# Designing a minibinder for Falsibacillus GTP cyclohydrolase

The target is GTP cyclohydrolase from Falsibacillus.

Target sequence: MLIVDLDFKHPNQEMEQIHEQHLKFLKKYYENKTFMTSGPKLSANGGIIVAGNISRARLEEILKEDPYYQNGFMEFRIIEFSSTLVSSDIGVFFQEEIV

Starting binder: SRREWIVRFIEEAIEAFRHIMKAKDEGFKKISALEAVAQFMLFFELNGLPSELLREIEELFERIFKTRDPEELKRLMERVERVFEEILEEERSQ

This is the structural model for those sequences.
Amino acid sequence: MLIVDLDFKHPNQEMEQIHEQHLKFLKKYYENKTFMTSGPKLSANGGIIVAGNISRARLEEILKEDPYYQNGFMEFRIIEFSSTLVSSDIGVFFQEEIV
Amino acid sequence: SRREWIVRFIEEAIEAFRHIMKAKDEGFKKISALEAVAQFMLFFELNGLPSELLREIEELFERIFKTRDPEELKRLMERVERVFEEILEEERSQ
């Protein structure tokens, strides 16, 4: 599994004006299930994305499609880990999609 | 259950939003608020979760986007928090 630690850089009106393009980027990769969950960091300086079933190299390519990255408003680092223990509450989240 | 998971998501979103409301840097506060609201609306869209209250959230989002007044931003964010709580109540009563 991969964790993306996002930091906002130089937030200003230009960044605000491209947020809709950023949301279209997020929607694309939620719809194809590349992104599992994301949200703002409670320090209010960026966000976290959790991605699975993807290589680090491919995720880097994907994150560079983000309009925030392309316009210099965001930087990221990727943390790889092995998910060997999973809460049953997370399992409940995915149960309705059982094939 | 899926309903329990949806309720938990909304509870977590409210808690995150409360932390953002306390941010000291106005630029980071505003962008983080816009992102949090947008991701909340996207969660509802991706999971097929309609709510009439999302129209109010959309209106508040646009007002937050346009404001340059820190006191107005504070009032708008407080209003978003209340509407999130109303959506939470709506989901709990399903």

All structures and binding effects described here are computed predictions, not measurements.

1. What does F65K do in the binder's third helix? Result: predicted binding is improved. The starting design has no reliable placement on the target, whereas this variant docks with K65 forming a salt bridge to target E20. A positive charge plausibly suits that acidic neighbor better than phenylalanine does. The variant becomes the parent, the design on which further swaps are made.

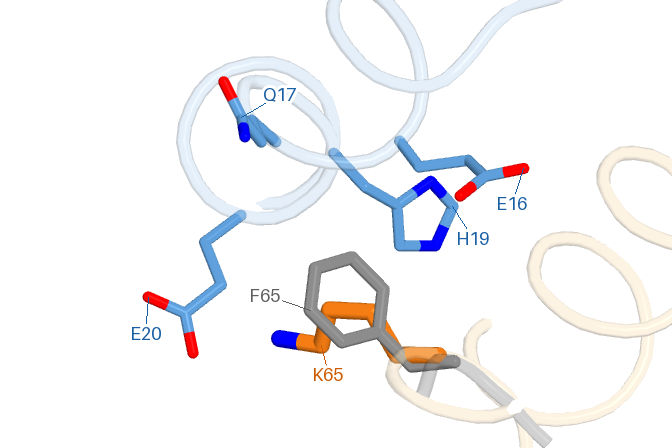
F65K near target E16, Q17, H19 and E20, with the old side chain gray, the new one orange and target residues blue. Only one of the repeated predictions is pictured each time, with dashes for its possible hydrogen bonds; a bond that most other predictions lack is treated as absent in the text.

2. How do I31V and Q39F fare together in helix 2? Result: a large predicted loss, so the parent stays. Binder I31 had packed against target F8, M15 and E16, and binder Q39 had hydrogen-bonded to target S38. The variant cannot be placed reliably. Valine shortens one side chain and phenylalanine removes the other's amide, so either could be responsible.

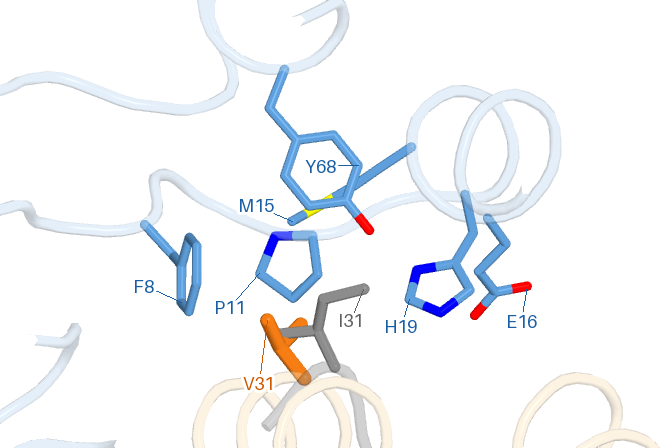
I31V with target F8, P11, M15 and E16.

3. Does W5F in helix 1 make a difference? Result: predicted binding is essentially unchanged, and the swap is not kept. W5 only grazes target F93, and F5 makes no lasting contact, so there was probably little to lose. Elsewhere, binder A38 gains packing against target H19.

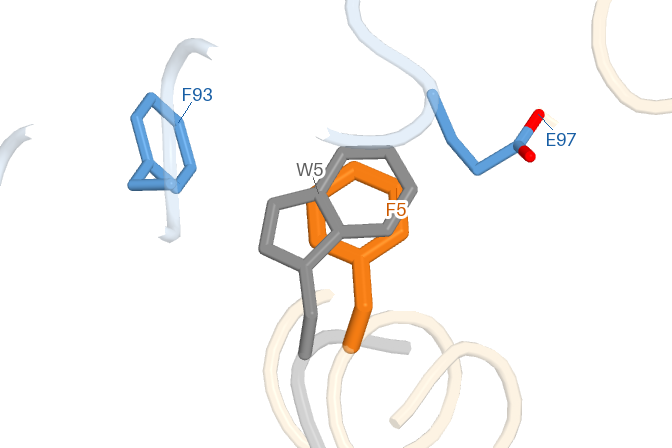
W5F with target F93 and E97.

4. What about L34T in helix 2? Result: predicted affinity falls, and the parent stands. L34 rests against target H19, while the threonine variant has no dependable docking arrangement. Threonine is shorter, more polar and less suited to helices, any of which might weaken this patch.

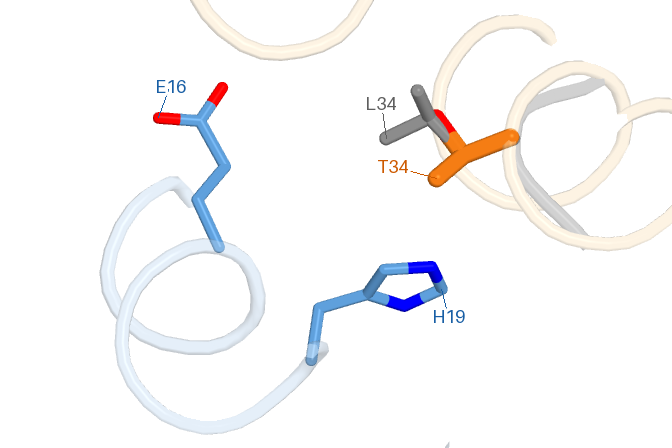
L34T with target E16 and H19.

5. What happens when F28Y adds a hydroxyl in helix 2? Result: the swap is predicted to be tolerated, but is not carried forward. Both rings pack against target F8, P11 and N45. Tyrosine adds a hydrogen bond to the backbone of target F8, and binder A38 picks up target H19. Since the ranking hardly moves, the shared ring packing seems to matter more.

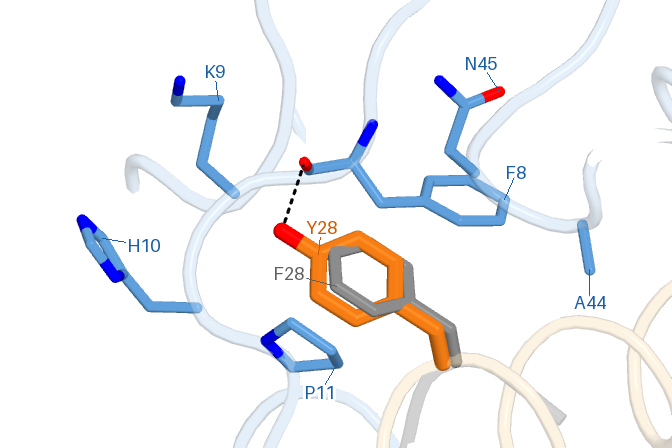
F28Y with target F8, P11, A44 and N45.

6. How does the design respond to L34A with E35Q? Result: it ranks far lower and is set aside. In the parent, L34 packs against target H19 and E35 hydrogen-bonds to target H22; the variant yields no trustworthy complex. Alanine removes most of a hydrophobic side chain and glutamine removes a charge, but this round cannot separate their effects.

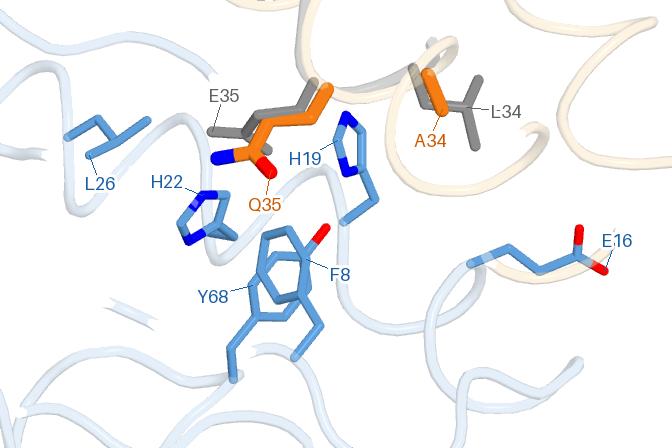
L34A and E35Q with target E16, H19, H22 and Y68.

7. What comes of combining W5F, I10V and F61H? Result: a predicted gain, and all three enter the parent. In helix 3, H61 hydrogen-bonds to target H19, where phenylalanine had simply packed. Binder F5 now packs against target F93, while position 10 has no stable contact before or after. Binder E35 also gains packing with target F8 and Y68, plus a hydrogen bond to the latter. W5F alone was neutral, making the histidine's bond an appealing explanation, though an unproven one.

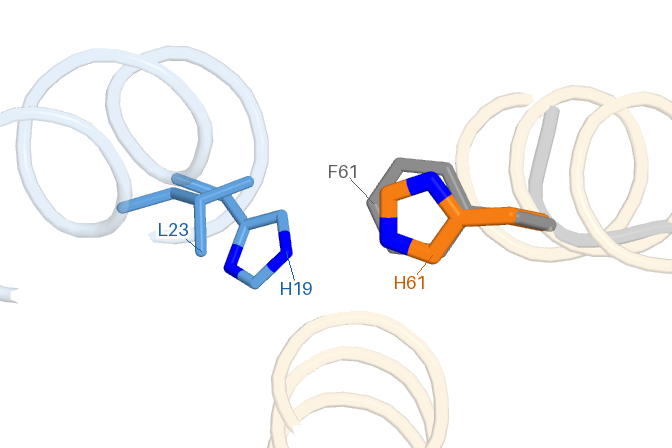
F61H with target H19 and L23.

8. Do two tyrosines, I6Y and K65Y, change anything? Result: the ranking is about level, and neither is kept. Binder position 6 makes no lasting target contact either way. K65 only brushes target E16 and E20 in this parent; Y65 packs against that E16, while binder L42 loses its packing with target L23. Lysine therefore seems replaceable in this setting.

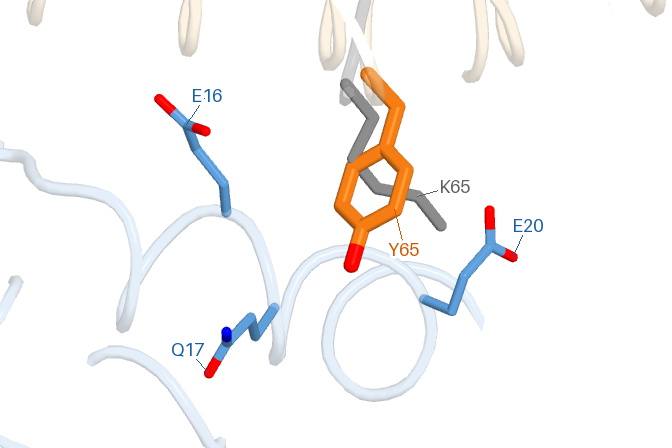
K65Y with target E16, Q17 and E20.

9. What is the effect of R2I, A16R and I31R? Result: the set is predicted to be severely damaging and is dropped. In the parent, R2 skims target E96 and A16 skims target P40 and L42, whereas I31 nestles among target F8, P11, M15 and E16. The variant has no convincing placement. A long, charged arginine in that largely hydrophobic pocket is the likeliest cause, although it is not tested alone.

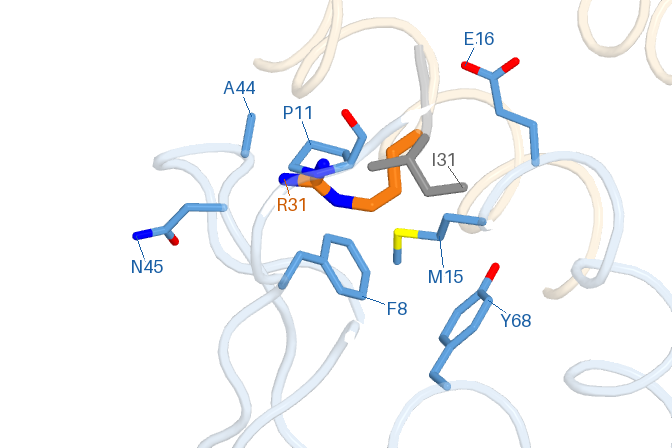
I31R laid onto the parent's pose, with target F8, P11, M15 and E16.

10. Where do R2E, F28V and A38D lead? Result: predicted affinity falls sharply, leaving the parent in place. Binder R2 had hardly reached target E96, but F28 had covered target F8, P11 and N45, and binder A38 had packed against target L23. No reliable complex emerges for the variant. Losing the ring or putting a charge beside leucine could each be costly.

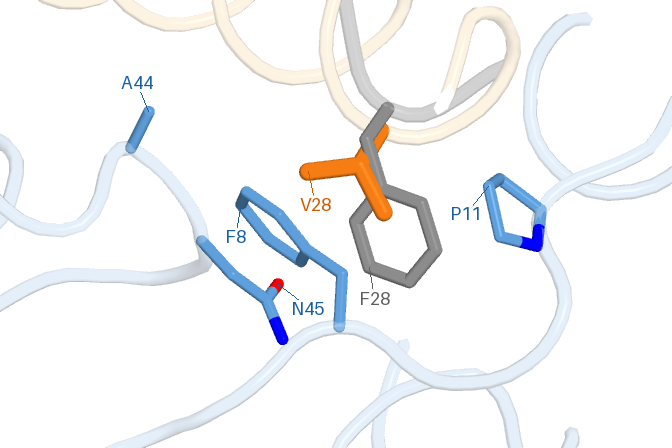
F28V with target F8, P11, A44 and N45.

11. How about I20V, E35R and Q39R? Result: predicted binding is reduced, and none is retained. V20 loses isoleucine's contact with target P40. R35 still packs against target F8 and Y68 but lacks glutamate's hydrogen bonds to target H19, H22 and Y68. R39 gains hydrogen bonds and packing with target S38. Meanwhile, binder I31, S32 and L42 lose contacts with target F8, A44 and L23, respectively. The losses apparently outweigh the gains.

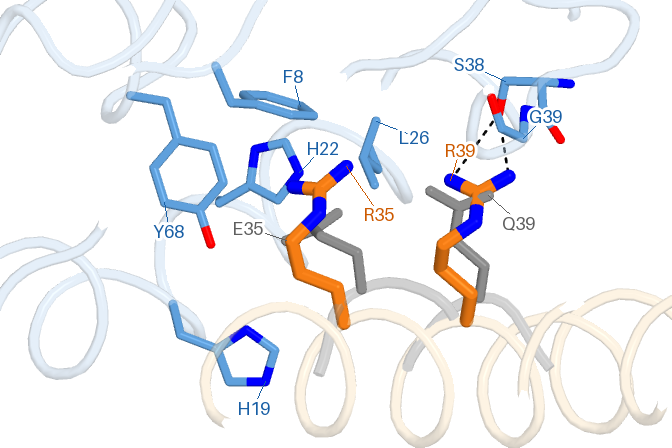
E35R and Q39R with target F8, H19, H22, S38 and Y68.

12. What does I31M do by itself? Result: the design ranks lower, so isoleucine stays. Methionine touches the same target residues, F8, P11, M15 and E16, but binder L34 loses target E16 and binder L42 loses target L23. The longer, more flexible side chain may seat helix 2 differently.

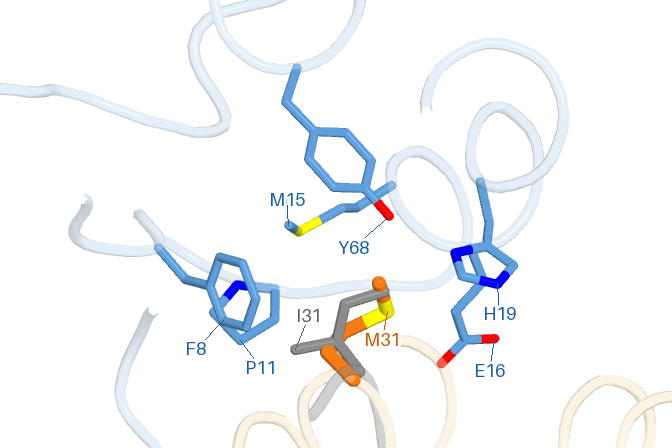
I31M with target F8, P11, M15 and E16.

13. And I31A? Result: a predicted loss, with the parent again retained. Alanine keeps target F8, P11 and M15 but not E16, and binder L34 loses its contacts with target E16 and H19. Binder E35 gains packing with target H22, while binder E45 comes near the like-charged target E31. Together with round 12, this suggests that isoleucine's size and shape help position its neighbors.

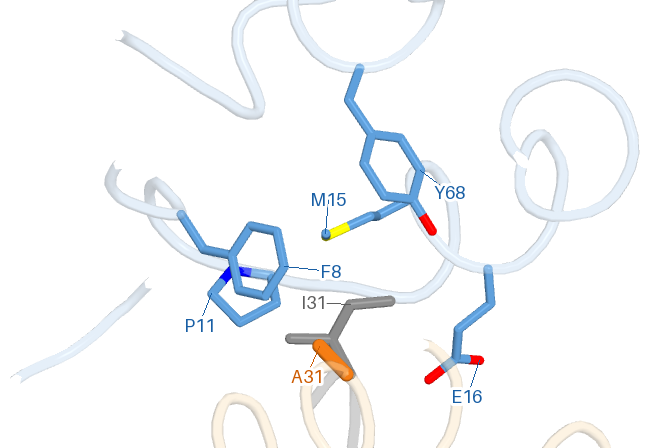
I31A with target F8, P11, M15 and E16.

14. Does F5L in helix 1 matter? Result: predicted binding holds about steady, and the parent keeps F5. Leucine packs against target F93 as phenylalanine does, so this contact does not appear to need an aromatic ring.

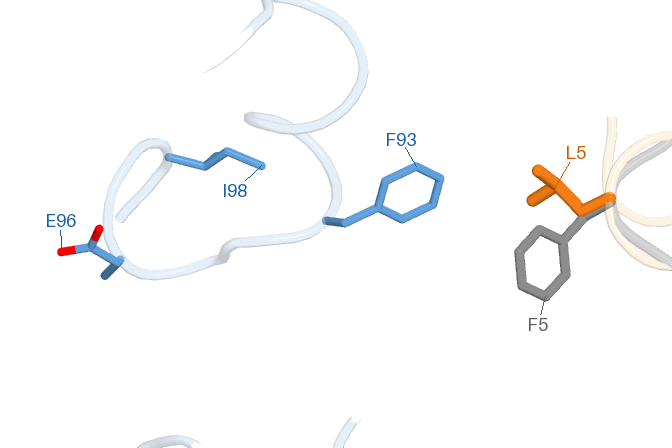
F5L with target F93, E96 and I98.

15. What follows from the binder swaps H19I and L42W? Result: the pair is predicted to be damaging and is not adopted. Binder position 19 packs against target L42 with either side chain. Binder W42 keeps target K27 but trades L23 for L26. Binder L34 loses its backbone hydrogen bond to target H19, and binder E35 and L46 lose packing with target F8 and Y30, respectively. The bulky tryptophan may shift helix 2, though H19I could contribute.

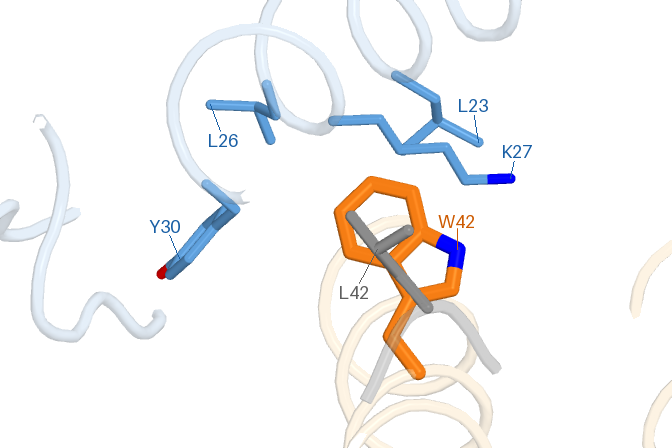
Binder L42W with target L23, L26, K27 and Y30.

16. How do A36L and A38G play out in helix 2? Result: predicted affinity rises, and both join the parent. L36 reaches target P40, where alanine had no stable contact. G38 only brushes target H19 and L23, giving up alanine's packing against the latter. Binder Q39 gains packing with target L26, and binder F5 loses target F93. Leucine may add useful hydrophobic contact while glycine makes room, but neither swap is tested separately.

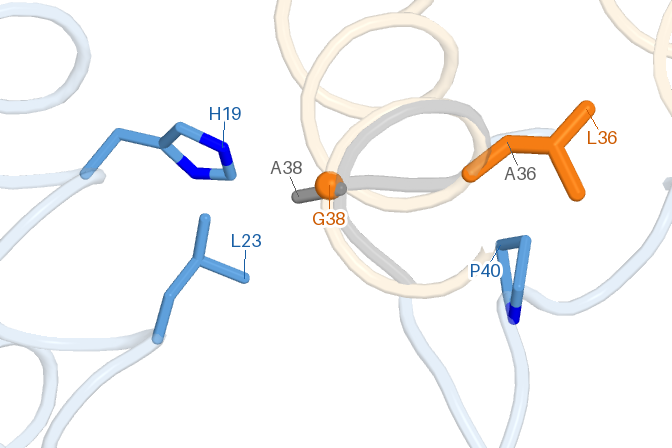
A36L and A38G with target H19, L23 and P40.

The best design is the one from round 16, carrying W5F, I10V, A36L, A38G, F61H and F65K. It ranks far higher than the start, and its interface is predicted with confidence.

Final binder: SRREFIVRFVEEAIEAFRHIMKAKDEGFKKISALELVGQFMLFFELNGLPSELLREIEELHERIKKTRDPEELKRLMERVERVFEEILEEERSQ

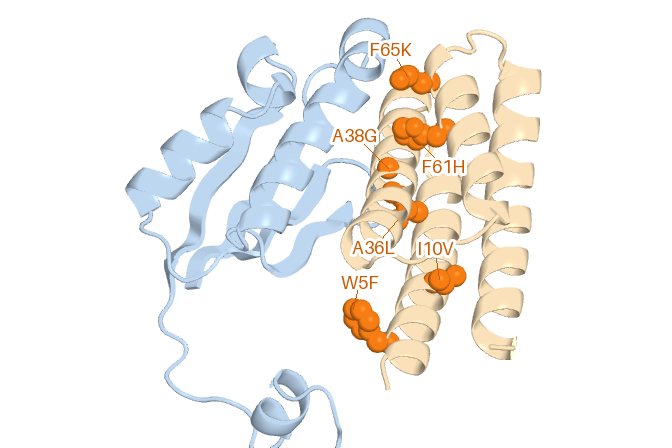
The final complex, with the target pale blue, the binder pale orange and side chains that differ from the start as orange spheres.

The predictions favor an interface carried by binder helix 2. At one end, they favor an aromatic ring at position 28 and isoleucine at 31, both against target F8 and P11. In the middle, they favor leucine at 34 against target E16 and H19, and glutamate at 35 to hydrogen-bond with target H19, H22 and Y68. Farther along, binder Q39 bonds to target S38, and binder L42 and L46 cover target L23, K27 and Y30.

In binder helix 3, lysine at 65 near target E20 is predicted to be advantageous over phenylalanine, although tyrosine is tolerated in a later pairing. Histidine at 61 facing target H19, leucine at 36 facing target P40, and glycine at 38 are favored as parts of combinations. Binder position 5 accepts several hydrophobic side chains.

The predictions argue most directly against methionine or alanine at binder position 31 and threonine at 34. Combined swaps also suggest avoiding charge at 31 or 38, loss of the ring at 28, replacement of glutamate at 35, and extra bulk at 42.